# Design review: a nanobody against the sulfur reduction protein DsrE

A helical tyrosine is the landmark of this site on DsrE, a sulfur reduction protein from Chloroflexota. In the starting model, the nanobody surrounds it with side chains from CDR1, CDR2 and the framework. Every structure and every verdict on binding here comes from computation, not from experiment.

Target sequence: MESVLMLINSAPSSVNTQRAGQLARTLHEQGQAVSLFLLQDGVLAALKDEAALRDLPREIACYALSEDLTLRGFTPLKVREQVQVANYTRLVALFDQHTRVIGAL

Starting nanobody: EVQLVESGGGLVQPGGSLRLSCAASGRWSSIDFIGWFRQAPGKGRELVASIRMSDGSTYYPDSVEGRFTISRDNAKRMVYLQMNSLRAEDTAVYYCAALGRTSGPDYKLYWGQGTQVTVSS

Modelled complex:
């Protein structure tokens, strides 16, 4: 089974984040396992009041980098329950678990 | 491409200090992050220090906070890990890792070969 880890580093309002969501859905519909890892400004999509990326299939796992959340002043309490807060140790494990790692468009 | 070479490991007594070095060659400017990871026998690799290349911000897990310090020298393309107050549980192979964008859409995680740190009486 093909598996893709997508790194999303753009703010939720950006065209790049919208395109990343569209690509994730398309890959999922084609039978690929997809995971999203949010970092840099991309972690803002993990917040409870943020609408971006909410409509993706639940099979698409979503992670947010704890270091980037902390740098931007957010605690895990601000993060949606569907998003796993993860550090670089977890990111490394995800690299090993996926056949391809790509950046958001 | 980025190549990473670690050095500075060795045998040290509990309470002692070591300074690890990571020499980077290749596309230094493409690196978003450099971190030190360690792997003890039978365990996975765990992060012990990281530095964001854009602004120099650092992160440490609780297990090493206050004892380990990561730093960099951009002119020499070097990253360092100063380890103080070493304990037996710090015994591991230490790896330097860099996350960077390649040409095209792909990201790559680059690893060095590792350097052994042994803390023993």
């Amino acid at each position: 089974m093909e598996s893709v880890l997508m790194l999303i580093n753009s703010a939720p309002s950006s065209v790049n984040t919208q395109r990343a969501g569209q690509l994730a859905r398309t890959l999922h519909e084609q039978g690929q396992a997809v995971s999203l890892f949010l970092l840099q400004d991309g972690v803002l999509a993990a917040l409870k009041d943020e609408a971006a990326l909410r409509d993706l299939p639940r099979e698409i796992a979503c992670y947010a980098l704890s270091e980037d959340l902390t740098l931007r002043g957010f605690t895990p309490l601000k993060v949606r329950e569907q998003v796993q807060v993860a550090n670089y140790t977890r990111l490394v494990a995800l690299f090993d678990q996926h056949t391809r790692v790509i950046g958001a468009l | 491409e980025v190549q990473l070479v670690e050095s500075g490991g060795g045998l040290v007594q509990p309470g002692g200090s070591l300074r690890l070095s990571c020499a980077a060659s290749g596309r230094w400017s493409s690196i978003d992050f450099i971190g030190w990871f360690r792997q003890a026998p039978g365990k996975g690799r765990e992060l012990v220090a990281s530095i964001r290349m854009s602004d120099g911000s650092t992160y440490y897990p609780d297990s090493v906070e206050g004892r380990f310090t990561i730093s960099r020298d951009n002119a020499k393309r070097m990253v360092y890990l100063q380890m103080n107050s070493l304990r037996a549980e710090d015994t591991a192979v230490y790896y330097c890792a860099a996350l960077g964008r390649t040409s095209g859409p792909d990201y790559k995680l680059y690893w060095g070969q590792g350097t052994q740190v042994t803390v023993s009486s």

Numbering is sequential along each chain and follows no antibody scheme. The landmark is target Y88, which binder F33, F37, L47 and S50 rest against. Binder L99, L109 and W111 cover the helical patch formed by target V92 and F95, while CDR3 residues 105 to 107 lie along the target's last strand and the tail beyond it. Each trial makes one or more swaps in the template, meaning the best design so far, and is judged against it.

## Trial 1: R52W

Binder R52, in CDR2, lies against target Q40, forms a salt bridge with target D68 and hydrogen-bonds to target Y88. Predicted binding after R52W is greatly improved, and the swap enters the template.

W52 gives up the polar bonds and rests on target L39 and Q40. Elsewhere, binder R45 gains a backbone hydrogen bond to target T89, and binder Y107 shifts from target L7 to target L105. The broad indole may suit this partly nonpolar loop better than a flexible, charged chain, although the shifts elsewhere could also contribute.

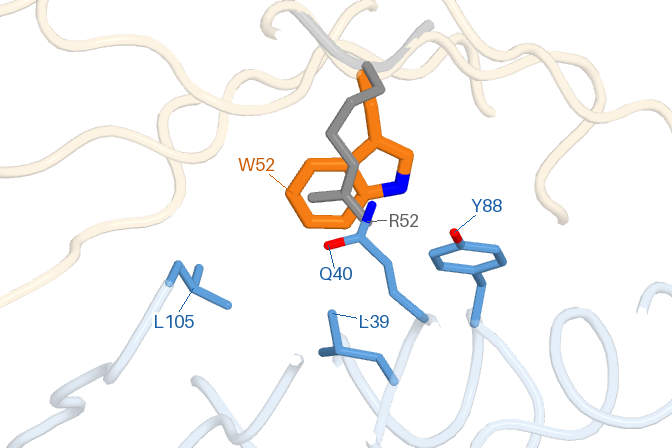
R52W near target L39, Q40 and Y88, with the old binder laid onto the new pose, the old side chain in gray, the new one in orange and target residues in blue. Dashes in these pictures mark polar contacts in a single prediction; the discussion ignores those that don't recur across predictions.

## Trial 2: Y59F

Binder Y59, also in CDR2, leans on target E67 and L71, and this swap removes only its hydroxyl. In terms of predicted binding, Y59F leaves the binder on par with the template, so it is not adopted.

F59 touches the same residues, which suggests that the ring makes the contact and the hydroxyl adds little.

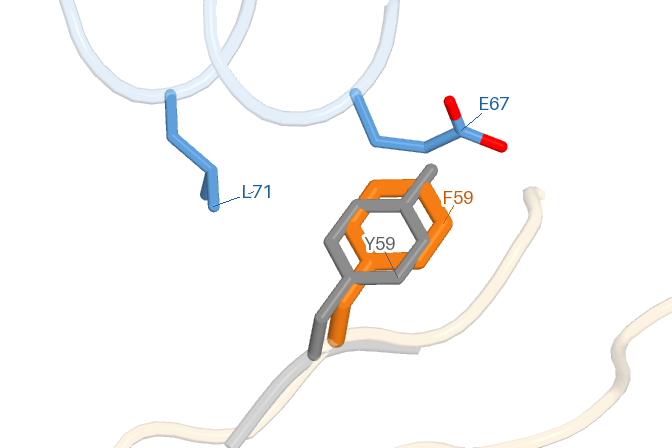
Y59F beside target E67 and L71.

## Trial 3: Y59A

This swap removes the whole ring that binder Y59 lays against target E67 and L71. Y59A weakens modelled binding, and the tyrosine stays.

A59 has no lasting contact with the target. Since phenylalanine serves about as well as tyrosine, the likely cost is lost packing, as a methyl group cannot reach as far as a ring.

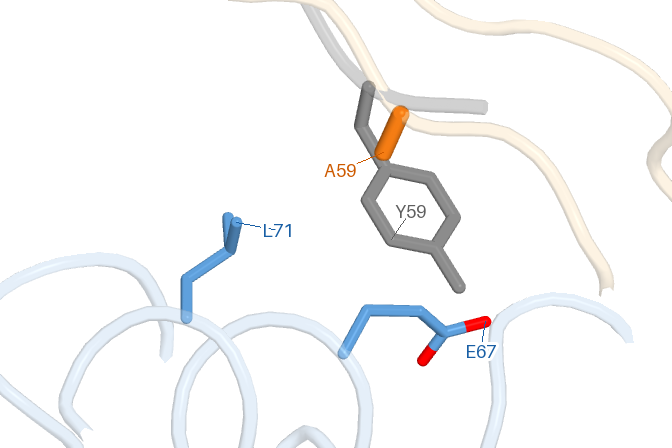
Y59A with target E67 and L71.

## Trial 4: Y107K

Binder Y107, in CDR3, makes a backbone-to-backbone hydrogen bond with target V101 and lies against target G103 and L105. Predicted binding after Y107K is sharply reduced, and the template stands.

The variant cannot be placed reliably on the target, so its contacts are unknown. A plausible reason is that lysine brings a charge into largely nonpolar surroundings, where shedding water is costly.

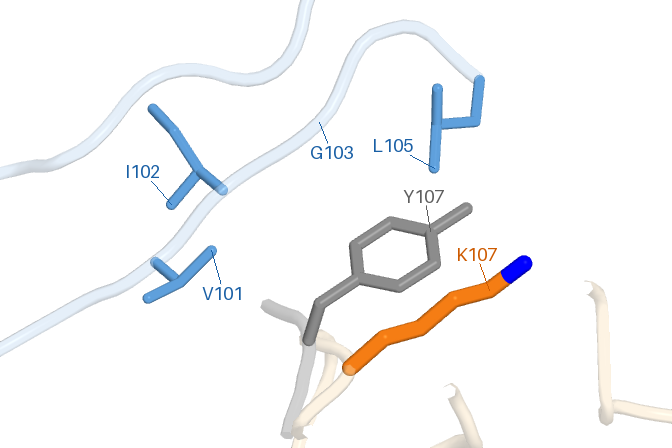
Y107K, laid onto the earlier design's pose, near target V101, I102, G103 and L105.

## Trial 5: W52F

Binder W52 covers target L39 and Q40, and phenylalanine offers a smaller aromatic ring. In terms of computed binding, W52F makes the binder far inferior to the template, which keeps its tryptophan.

F52 still touches target L39 and Q40, and binder Y107 even gains contact with target I102, so the contacts do not explain the drop. The indole's size or shape may matter in a way that aromatic character alone cannot replace.

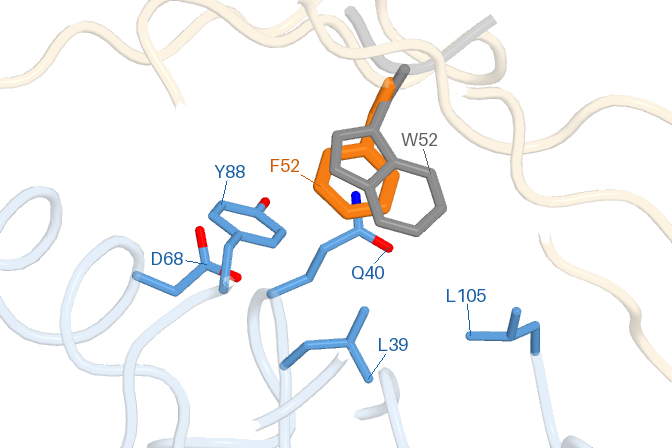
W52F among target L39, Q40, D68 and Y88.

## Trial 6: P105Q

Binder P105, in CDR3, sits against target I102, and its backbone hydrogen-bonds to that of target G103. P105Q leaves predicted binding essentially unchanged and is not carried forward.

Q105 keeps the backbone bond but loses the packing on target I102. Proline's rigid ring appears unnecessary for this main-chain pairing.

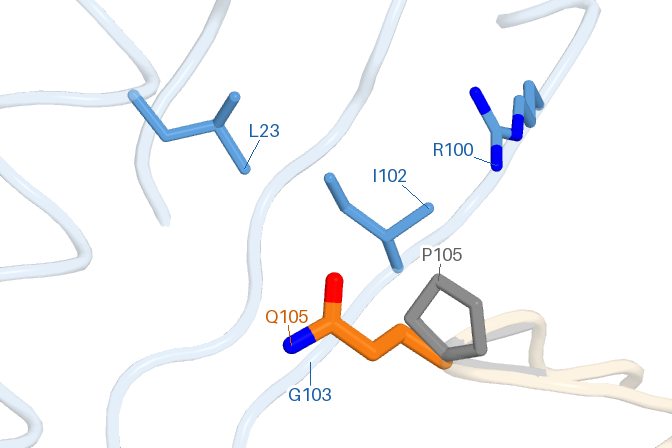
P105Q near target L23, R100, I102 and G103.

## Trial 7: S50G

Binder S50, in CDR2, only grazes target Y88. Modelled binding after S50G is reduced, so serine remains.

G50 makes no consistent contact with the target. Losing so light a touch is a thin explanation, and glycine may also loosen the stretch of backbone that positions binder W52.

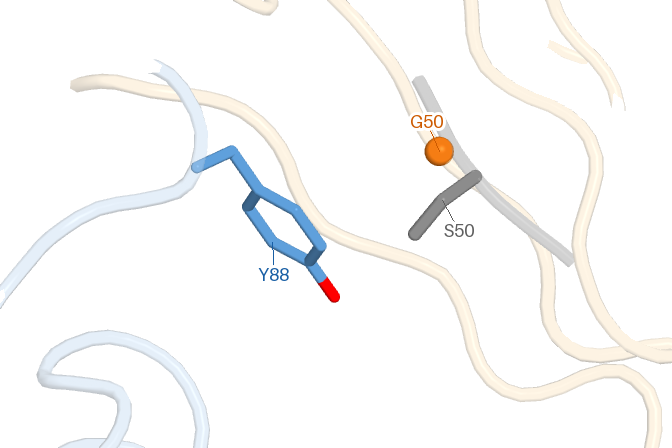
S50G beside target Y88.

## Trial 8: D106Y

Binder D106, in CDR3, lies against target R100 and forms a salt bridge with it. D106Y is expected to make the binder inferior to the template, and the swap is dropped.

Y106 contacts target R100 and I102, but the salt bridge is gone. The added packing apparently does not make up for losing a negative charge opposite the arginine.

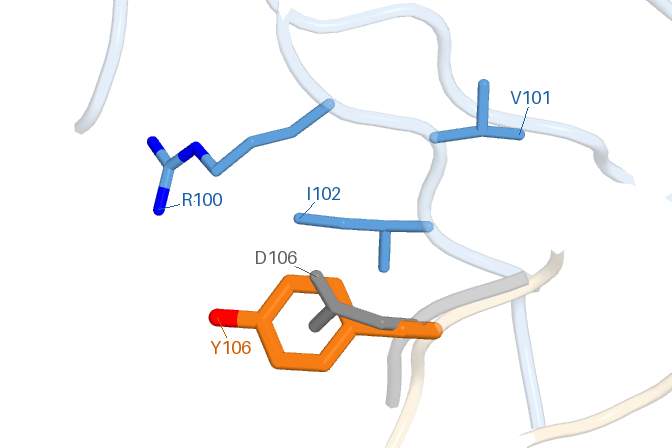
D106Y along target R100, V101 and I102.

## Trial 9: L99I+P105L

Both swaps lie in CDR3. Binder L99 touches target L7 and F95, while binder P105 meets target I102 and bonds to the backbone of target G103. L99I+P105L strengthens predicted binding, and both swaps join the template.

I99 keeps target F95 but lets go of target L7, and binder L105 preserves the proline's contacts. Binder Y107 gains packing on target I102 and a hydrogen bond to the backbone of target L105. The loop may be settling more closely along the target's tail, but neither swap is tested alone, so the credit belongs to the pair.

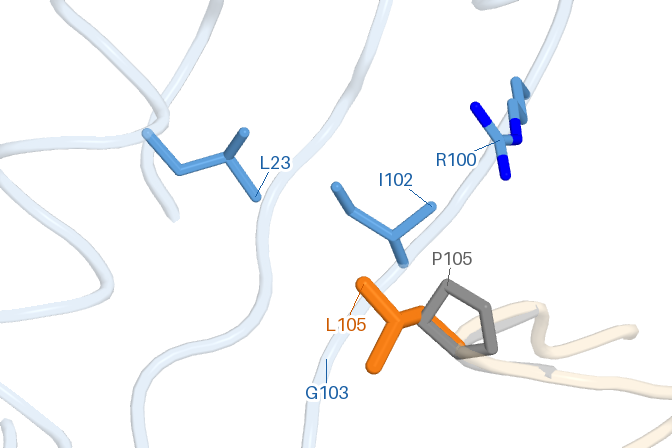
P105L near target L23, R100, I102 and G103.

## Trial 10: Y59F

In the updated template, binder Y59 still rests on target E67 and L71. Computed binding after Y59F is about the same, and tyrosine is retained.

F59 again keeps those contacts, so the hydroxyl looks dispensable with either version of CDR3.

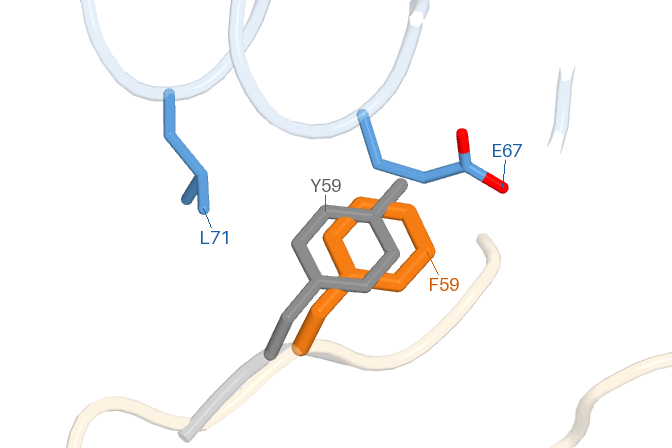
Y59F against target E67 and L71.

## Trial 11: S50W

Binder S50 just brushes target Y88, and this swap puts the largest side chain in its place. In terms of predicted binding, S50W makes the binder far inferior to the template and is discarded.

W50 does press against target Y88. However, binder F33 moves from target Y88 to target L39, and binder W52 loses its own contact with that leucine. The new ring probably crowds its neighbors out of place. Taken with S50G, this suggests that the position suits a side chain that is present but small.

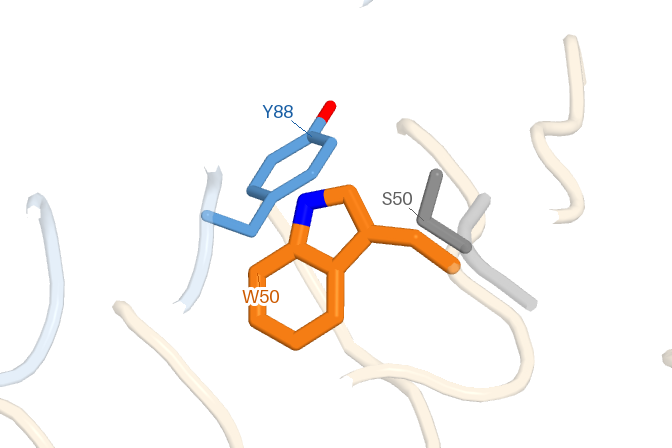
S50W next to target Y88.

## Trial 12: Y107L

Binder Y107 now lies across target V101, I102, G103 and L105, with hydrogen bonds to the backbones of target V101 and L105. Y107L strengthens modelled binding and becomes part of the template.

L107 keeps the packing and the main-chain bond to target V101, loses the bond to target L105, and also reaches target L7. A branched aliphatic chain seems to fit this nonpolar surface better than a flat ring with a polar tip. That reading also agrees with the result for lysine.

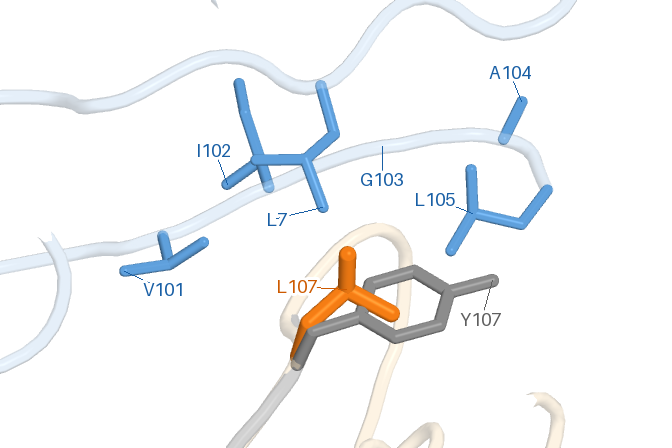
Y107L among target L7, V101, I102, G103 and L105.

## Trial 13: W52M

Binder W52 spans target L39 and Q40, and methionine replaces its ring with a flexible, nonpolar chain. Predicted binding after W52M is reduced, so the template is unchanged.

M52 touches target Q40 but no longer L39. It probably cannot match the indole's broad face, although W52F shows that simply touching target L39 is not enough.

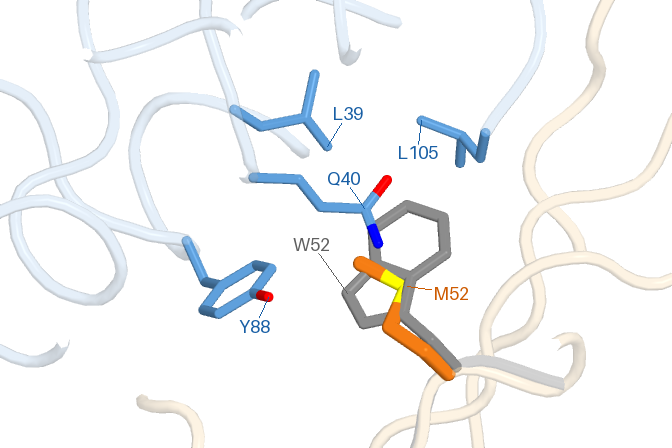
W52M near target L39, Q40, Y88 and L105.

## Trial 14: L105I+L109E

Binder L105 contacts target I102 and A104 and pairs with the backbone of target G103. Farther along CDR3, binder L109 covers target V92 and F95. L105I+L109E is predicted to leave the binder far behind the template, and neither swap is kept.

I105 loses target A104 but holds its other contacts. E109 keeps target F95, loses target V92 and sits close to the like charge of target D96. Repulsion, together with a carboxylate on a nonpolar patch, is a plausible cause, but the effects of the two swaps cannot be separated.

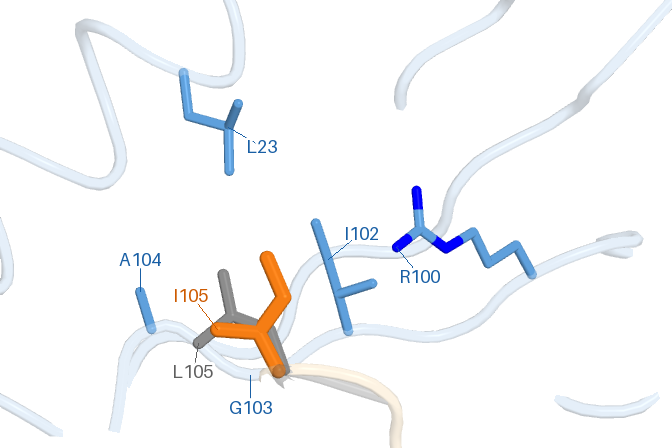
Binder swap L105I near target I102, G103 and A104.

## Trial 15: K108W+L109A

In CDR3, binder K108 has only a glancing contact with target F95, while binder L109 rests on target V92 and F95. K108W+L109A greatly weakens predicted binding, and the template stands.

No dependable bound arrangement emerges, so there are no new contacts to read. Alanine may leave the helical patch uncovered, tryptophan may disturb the loop, or both may happen.

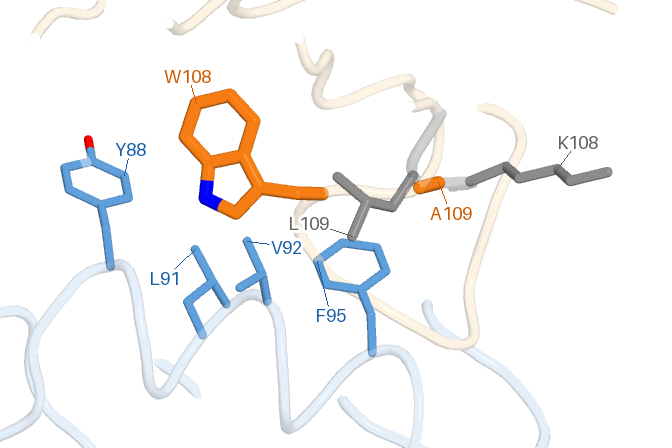
K108W+L109A, laid onto the earlier design's pose, near target Y88, L91, V92 and F95.

## Trial 16: W52I

This swap puts a short, branched side chain where binder W52 meets target L39 and Q40. Computed binding after W52I is reduced, and tryptophan stays.

I52 scarcely reaches target Q40, and binder L107 loses contact with target L105. As with the other replacements for W52, nonpolar character seems insufficient without the indole's size and shape.

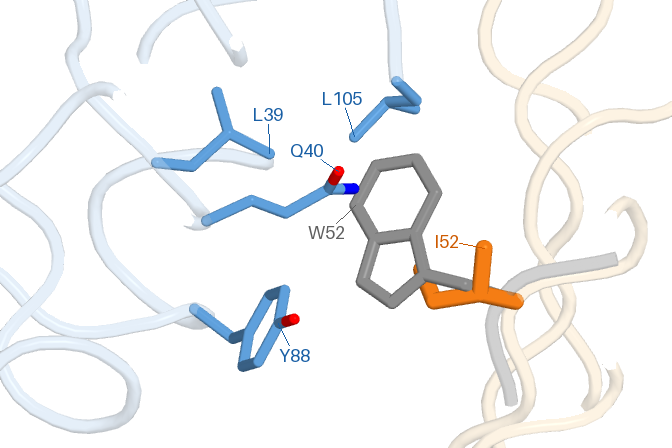
W52I with target L39, Q40, Y88 and L105.

## The resulting design: R52W+L99I+P105L+Y107L

The best design overall is the template left by trial 12. It is predicted to bind far better than the starting nanobody, and its interface is modelled with confidence.

Final sequence: EVQLVESGGGLVQPGGSLRLSCAASGRWSSIDFIGWFRQAPGKGRELVASIWMSDGSTYYPDSVEGRFTISRDNAKRMVYLQMNSLRAEDTAVYYCAAIGRTSGLDLKLYWGQGTQVTVSS

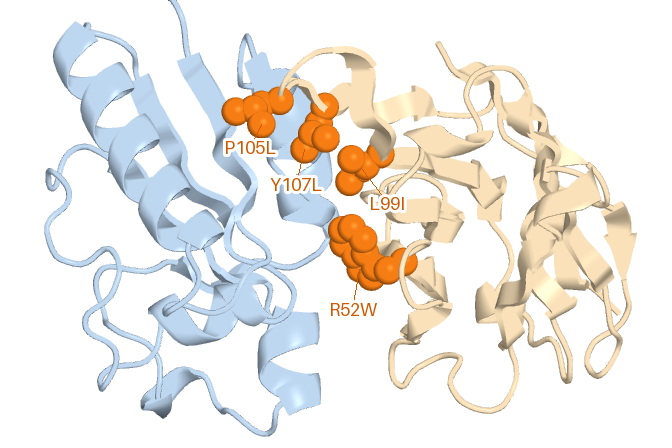
The whole final complex, with the target in pale blue, the binder in pale orange and the side chains of R52W+L99I+P105L+Y107L as orange spheres.

## What this target wants from a binder

The predictions favor a CDR3 that pairs with the target's last strand and tail, through backbone hydrogen bonds from binder 105 to target G103 and from binder 107 to target V101. Leucine is the preferred side chain at binder 107, and aspartate at 106 matches the charge of target R100. Binder 105 is more tolerant, and leucine there is supported only in combination with isoleucine at 99.

In CDR2, the models favor tryptophan at 52 over target L39 and Q40, a small serine at 50 beside target Y88, and an aromatic ring at 59 against target E67, with or without a hydroxyl. Binder F33, F37, L47, I99, L109 and W111 provide nonpolar cover for the helical face of target Y88, V92 and F95. Of these, F33, F37, L47 and W111 are untested, and the case for L109 rests on paired swaps.

The predictions argue against smaller residues or arginine at binder 52, glycine or tryptophan at 50, removing the ring at 59, trading the acid at 106 for tyrosine, and lysine at 107. Less directly, they also discourage shortening binder L109 or placing an acid there, close to target D96.